Interviewer: The target is a biotin/lipoyl-binding protein from a Saprospiraceae bacterium: MYQAIVNGSDRFEISPELLDEMEVVYDEAGRPKAVIFGFHKFQIDVVGTPGSRQTVIYVEGVPFTIDLQNEVDQQVESLGYNERRNNEHKIILAPMPGHVIRVDAVAGQEVERGMKLITLEAMKMENTVQAPEGGKIKAIFVTEGQTVSKGDQLLEIE

The starting minibinder is: SRVYDLIDEVERKTGDKEFADLLRMMYEEMVKNGLSDGDINKFAELIEFYLENKDDPVKRRQNKAKIILFFLIKFQLKELLNQ

Co-folded model of the target and the binder:
């Protein structure tokens, strides 16, 4: 049984069954670009990071970091294997191409889940990048006005 | 039900009939497919959080997207991840 960890905090169990009423639409490269459910169409994009178990899924332009855990991964986590996880820095990546409008975080700042870190302008919309968990801002890799590409490093939380 | 009451509140307080109709469809599919009380409660919690933050346009958009993601995770995540 698998669980999806969303933005490092929310845990959703994955159903073994697909809905017949849902259809994935693919782009020319074979990547998902939309999902149709009844009369509704959701714009989506799926971005993998090479060498990482994390995937970023965009839903209507909003990014979510997804980590899949099987039963073994869940058992390791439940045993309090925090020392190895505490040594892994969390790099926050740009969810889409755009411009940095505002850097709300500062290096050394203690943050909590949901705090605004960076505001991007993409497709003429503001997109706030929020802290996925509590921690301390170790480094900030971008400045106001900087253009970023999807997957560019924005900042690091330890 | 609690979920239908929350969805009616979404329509009344935001005027977004299209999203309320989508939420009703999602709920009905979740029930039809036998999702647990825990899953149904999580769905309700996401709607409550959407309502609590409805007046912040950025959070409203993000929370709407999160509800859609929850539904996709339940039923389509493996296909979306090509697994």
């Amino acid at each position: 049984m698998y669980q999806a960890i969303v933005n490092g905090s929310d845990r959703f169990e994955i159903s073994p069954e697909l809905l017949d009423e849902m259809e994935v639409v693919y782009d020319e490269a074979g990547r998902p670009k939309a999902v149709i459910f009844g009369f509704h169409k959701f714009q989506i994009d799926v971005v993998g990071t090479p060498g990482s178990r994390q995937t970023v899924i965009y839903v209507e332009g909003v990014p979510f970091t997804i980590d899949l855990q099987n039963e073994v991964d869940q058992q390791v986590e439940s045993l309090g294997y925090n020392e190895r996880r505490n040594n892994e820095h969390k790099i926050i990546l740009a969810p889409m191409p755009g411009h940095v409008i505002r850097v709300d975080a500062v290096a050394g700042q203690e943050v909590e889940r949901g705090m605004k870190l960076i505001t991007l302008e993409a497709m003429k919309m503001e997109n706030t990048v929020q802290a996925p968990e509590g921690g301390k801002i170790k480094a900030i890799f971008v400045t106001e006005g900087q253009t970023v590409s999807k997957g560019d490093q924005l900042l690091e939380i330890e | 039900s609690r979920v239908y009451d929350l969805i009616d509140e979404v329509e009344r307080k935001t005027g977004d009939k299209e999203f309320a109709d989508l939420l009703r469809m999602m709920y009905e599919e979740m029930v039809k497919n036998g999702l647990s009380d825990g899953d149904i409660n999580k769905f309700a919690e996401l709607i409550e959080f959407y309502l609590e933050n409805k007046d912040d346009p950025v959070k409203r958009r993000q929370n709407k997207a999160k509800i859609i993601l929850f539904f996709l995770i339940k039923f389509q995540l493996k296909e979306l991840l090509n697994q």

How does it sit?

Designer: All structures and outcomes here are computed predictions, untested by experiment. The binder's fourth helix lies across the target's strands, with A65, I68, L69, L72 and L80 against hydrophobic side chains. Its second helix covers target F37, H40 and F42. Each round alters the template, meaning the best design so far.

Interviewer: What does E79D+L80R do?

Designer: Near the fourth helix's end, E79 hydrogen-bonds to target Y26, and L80 rests on target V24, P32 and I44. Computed binding goes down. Arginine takes over the hydrogen bond and aspartate finds no steady partner, so the likely cost is leucine's hydrophobic packing.

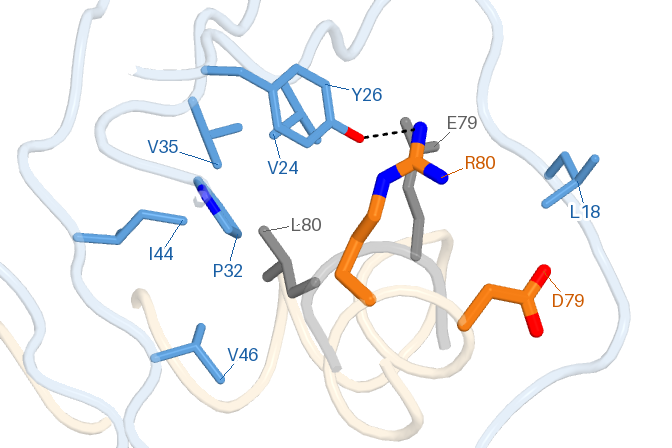
E79D+L80R near target V24, Y26 and I44, with old side chains gray, new ones orange and target residues blue. The close-ups each come from a single predicted structure, whose polar contacts are dashed; the text goes by what most predictions agree on, which may be fewer bonds.

Interviewer: And Q76Y+L80Q?

Designer: Q76, a turn before L80, lies against target M22. The pair is expected to reduce affinity. Tyrosine reaches target V24 and V35, but glutamine only grazes target P32 and V46, probably too polar to replace leucine.

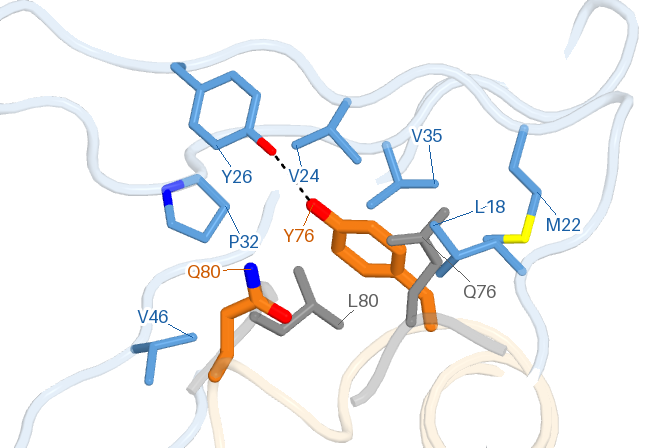
Q76Y+L80Q beside target M22, V24, P32 and V35.

Interviewer: What about L22S+L69Y?

Designer: L22, on the second helix, touches target H40 and F42; L69 nestles among target V6, V59 and F64. The modelled interaction gets much weaker. Serine loses target F42, while tyrosine adds target I66 but may crowd a nonpolar site. Either could be responsible.

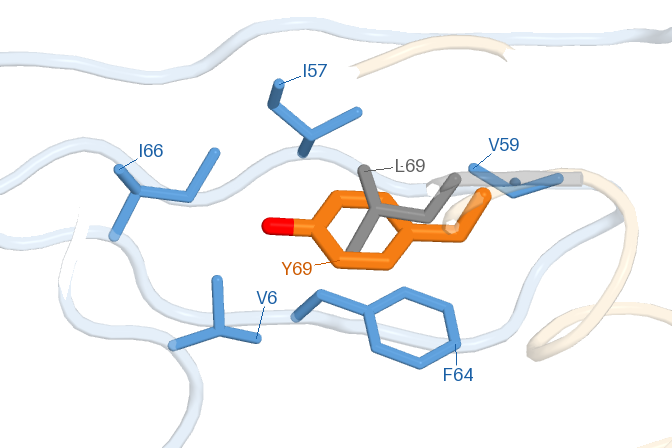
L69Y among target V6, V59, F64 and I66.

Interviewer: How does E18D+F70E fare?

Designer: E18 skims target H40, and F70 leans on target F12. This is predicted to be damaging. Glutamate still meets that ring, but presumably suits it less than an aromatic partner. Binder K42 also loses its salt bridge to target D10.

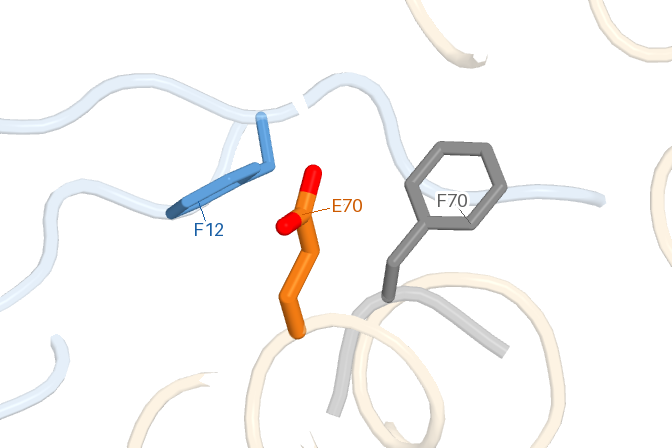
F70E next to target F12.

Interviewer: What happens with L22H+L77R?

Designer: L22 covers target H40 and F42, while L77 meets target I14. Computed binding is about level, so the template stays. Histidine keeps both partners and hydrogen-bonds to target H40; arginine bonds to the backbone of target M22. These gains may offset lost contacts, including binder K32's salt bridge.

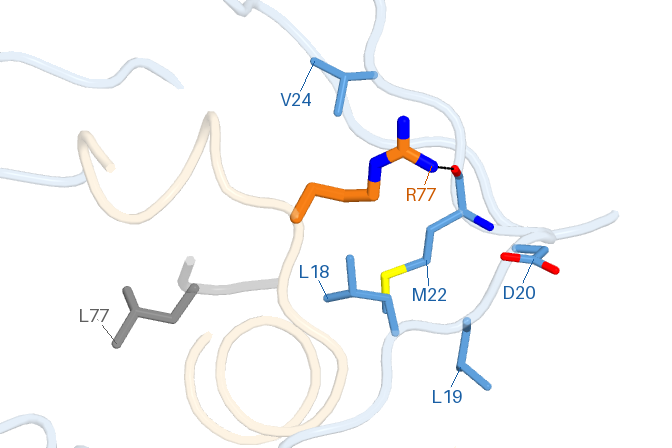
L77R near target M22 and V24, with the old binder overlaid on the new pose.

Interviewer: And R61F+A65K?

Designer: Early in the fourth helix, R61 hydrogen-bonds to the backbone of target E60, and A65 tucks against target V59, V62 and F64. The modelled interaction weakens. That hydrogen bond disappears, and although lysine forms a salt bridge with target E60, it may be too bulky here.

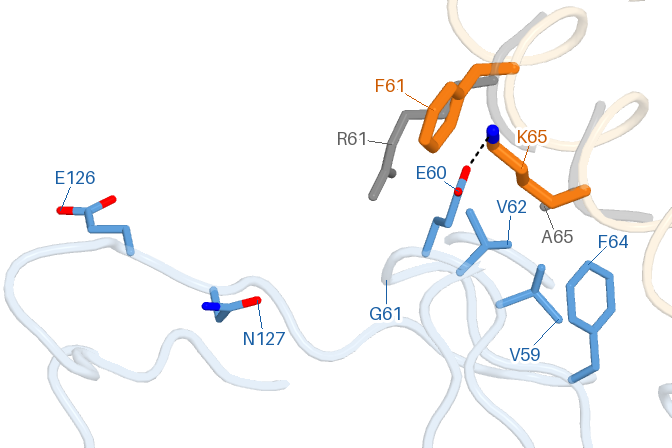
R61F+A65K by target V59, E60, V62 and F64.

Interviewer: What comes of L80M+L81A?

Designer: L80 sits on the patch around target V24, and L81 on target T55 and L68. Predicted affinity falls. Methionine just brushes target L68 and alanine has no lasting contact, suggesting that the leucines anchor this end.

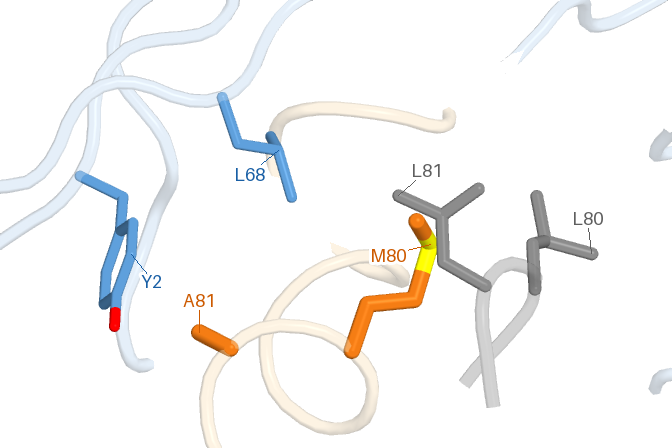
L80M+L81A near target Y2 and L68, with the old binder overlaid on the new pose.

Interviewer: How about A65R+Q76N?

Designer: A65 faces target V59, V62 and F64; Q76 touches target M22. Computed binding drops sharply. Arginine pairs with target E60, while asparagine shifts to target I14 and the S15 backbone. Crowding at binder position 65 is again plausible, though asparagine may contribute.

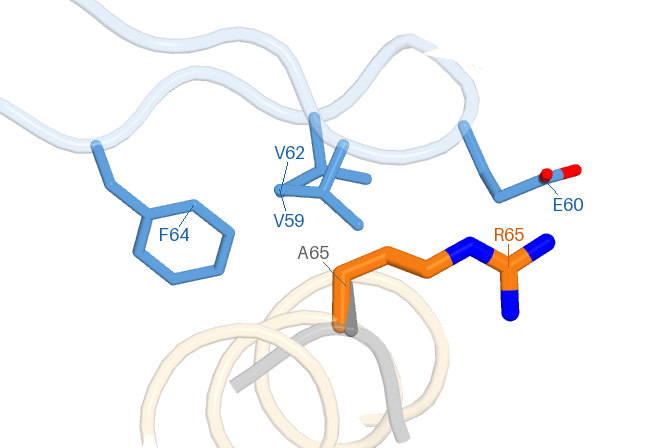
A65R against target V59, E60, V62 and F64.

Interviewer: And Q62L+K78R?

Designer: Q62 contacts target V62, while K78 has no regular partner. Both are predicted to be tolerated as a pair, and neither is kept. Leucine holds the same contact and arginine hardly reaches target S15 and P16, so these positions seem peripheral.

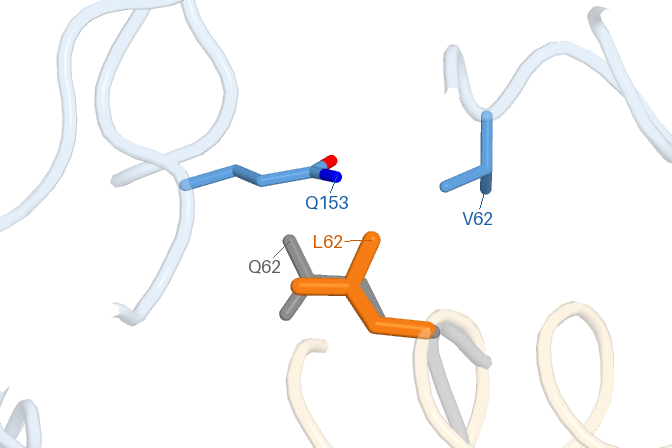
Q62L near target V62, with the old binder overlaid on the new pose.

Interviewer: What does K42E+R61P do?

Designer: K42, on the third helix, pairs with target D10, and R61 bonds to the backbone of target E60. The modelled interaction is essentially unchanged. Glutamate still touches target F12 and proline grazes target V62, but both polar links vanish, suggesting they are dispensable.

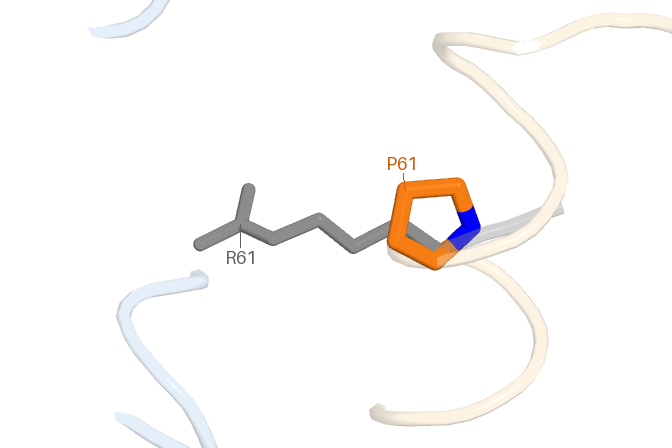
R61P, with the old binder overlaid on the new pose and no target residue close enough to draw.

Interviewer: What about E18T+F75W?

Designer: E18 lightly touches target H40, and F75 rests on target L19. This is expected to enhance affinity, and it becomes the template. Tryptophan spans target loop residues S15 and L19, while threonine remains marginal. The broader ring is the likelier cause, though it is not tested alone.

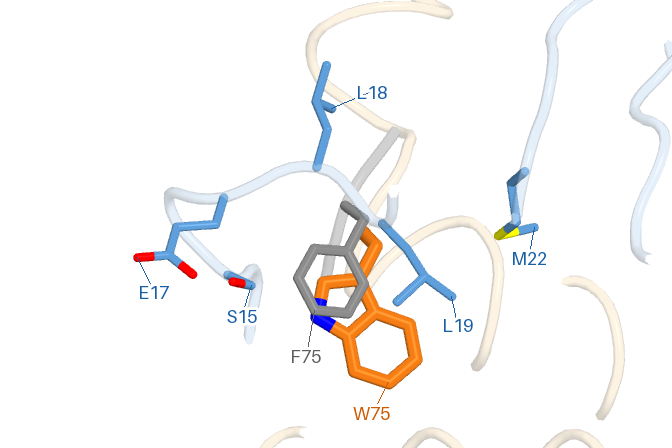
F75W beside target S15, L18, L19 and M22.

Interviewer: And R61D+L72I?

Designer: R61 contacts target E60 and V62; in this template, L72 meets target M22, V35 and I44. Computed binding goes up, so both substitutions carry forward. Isoleucine settles on target V35 and F42, and aspartate scarcely touches the target. Binder K74 and Q76 gain hydrogen bonds to the backbone of target E13 and M22, respectively. The helix may seat better, through either substitution.

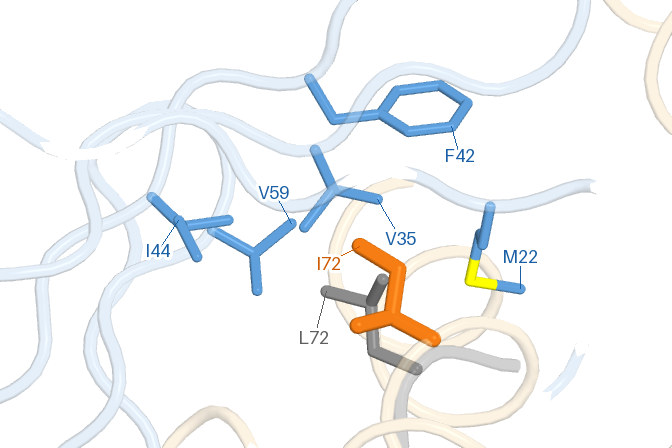
L72I among target M22, V35, F42 and I44.

Interviewer: How does F71M+W75F fare?

Designer: F71 lies on target M22 and F37, while W75 now covers target S15, L18, L19 and M22. The modelled interaction gets weaker. Methionine makes only glancing contacts, and phenylalanine retains just target S15 and L19. Reduced aromatic coverage probably explains it.

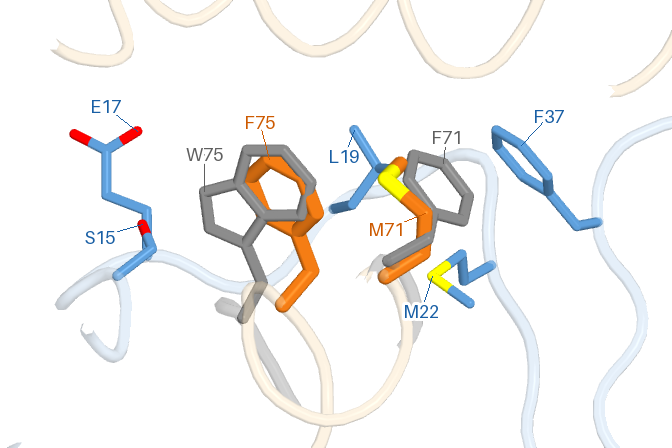
F71M+W75F near target L19, M22 and F37, with the old binder overlaid on the new pose.

Interviewer: What happens with A65E+Q76M?

Designer: A65 still abuts target V59, V62 and F64, and Q76 bonds to the backbone of target M22. The pair is predicted to be severely damaging. No reliable placement emerges, so contacts cannot explain it. Poor tolerance of large, charged residues at binder position 65 would fit the earlier rounds.

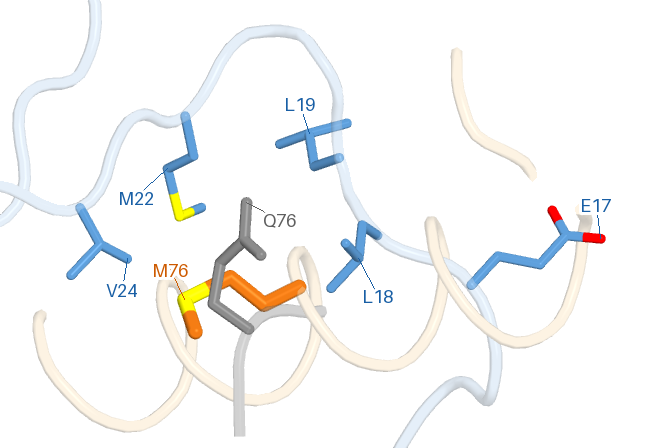
Q76M near target L18 and M22, with the variant overlaid on the earlier design's pose.

Interviewer: And W75F+Q76A?

Designer: W75 spreads over the target loop from S15 to M22, where Q76 makes its hydrogen bond. Computed binding goes down steeply. Phenylalanine keeps target L19 and M22, while alanine cannot make that bond and barely reaches the loop. Shrinking both neighbours probably loosens the hold there.

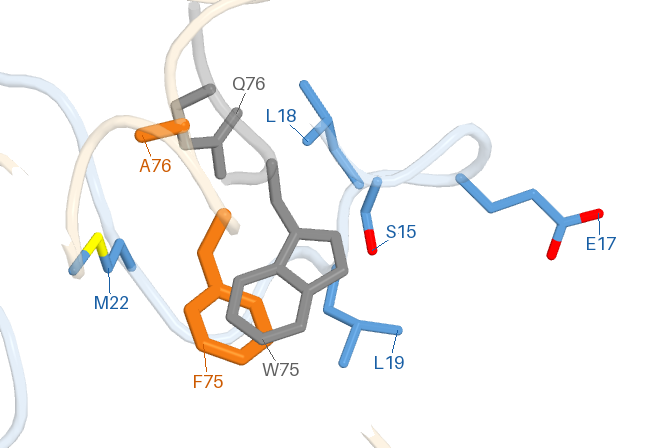
W75F+Q76A beside target S15, L18, L19 and M22.

Interviewer: Which design comes out best overall?

Designer: The predictions favor the one carrying E18T+R61D+L72I+F75W, whose interface is modelled with confidence: SRVYDLIDEVERKTGDKTFADLLRMMYEEMVKNGLSDGDINKFAELIEFYLENKDDPVKRDQNKAKIILFFIIKWQLKELLNQ

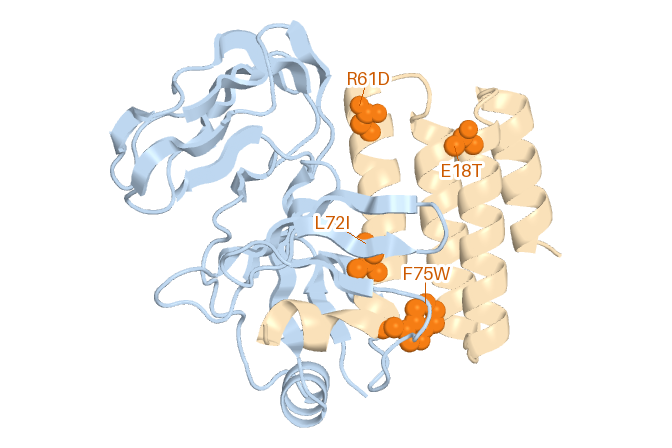
The final complex, with the target pale blue, the binder pale orange and the side chains of E18T+R61D+L72I+F75W as orange spheres.

Interviewer: So what does this target want from a binder?

Designer: The predictions favor a helix with a closely fitting hydrophobic face, although paired substitutions leave individual contributions uncertain. On the binder, that means small A65, aliphatic L69 and I72 against the strands, and L80 and L81 anchoring the end. Aromatics are preferred at F70, facing target F12, and at F71 and W75, around target M22. Q76 supplies a hydrogen bond to that loop's backbone.

Binder positions 42, 61, 62 and 78 appear more forgiving. The models argue against large charged residues at 65, polar replacements at 69, 70 or 80, and smaller side chains at 75 and 76. A new salt bridge or hydrogen bond seems unlikely to repay disturbed packing at these positions.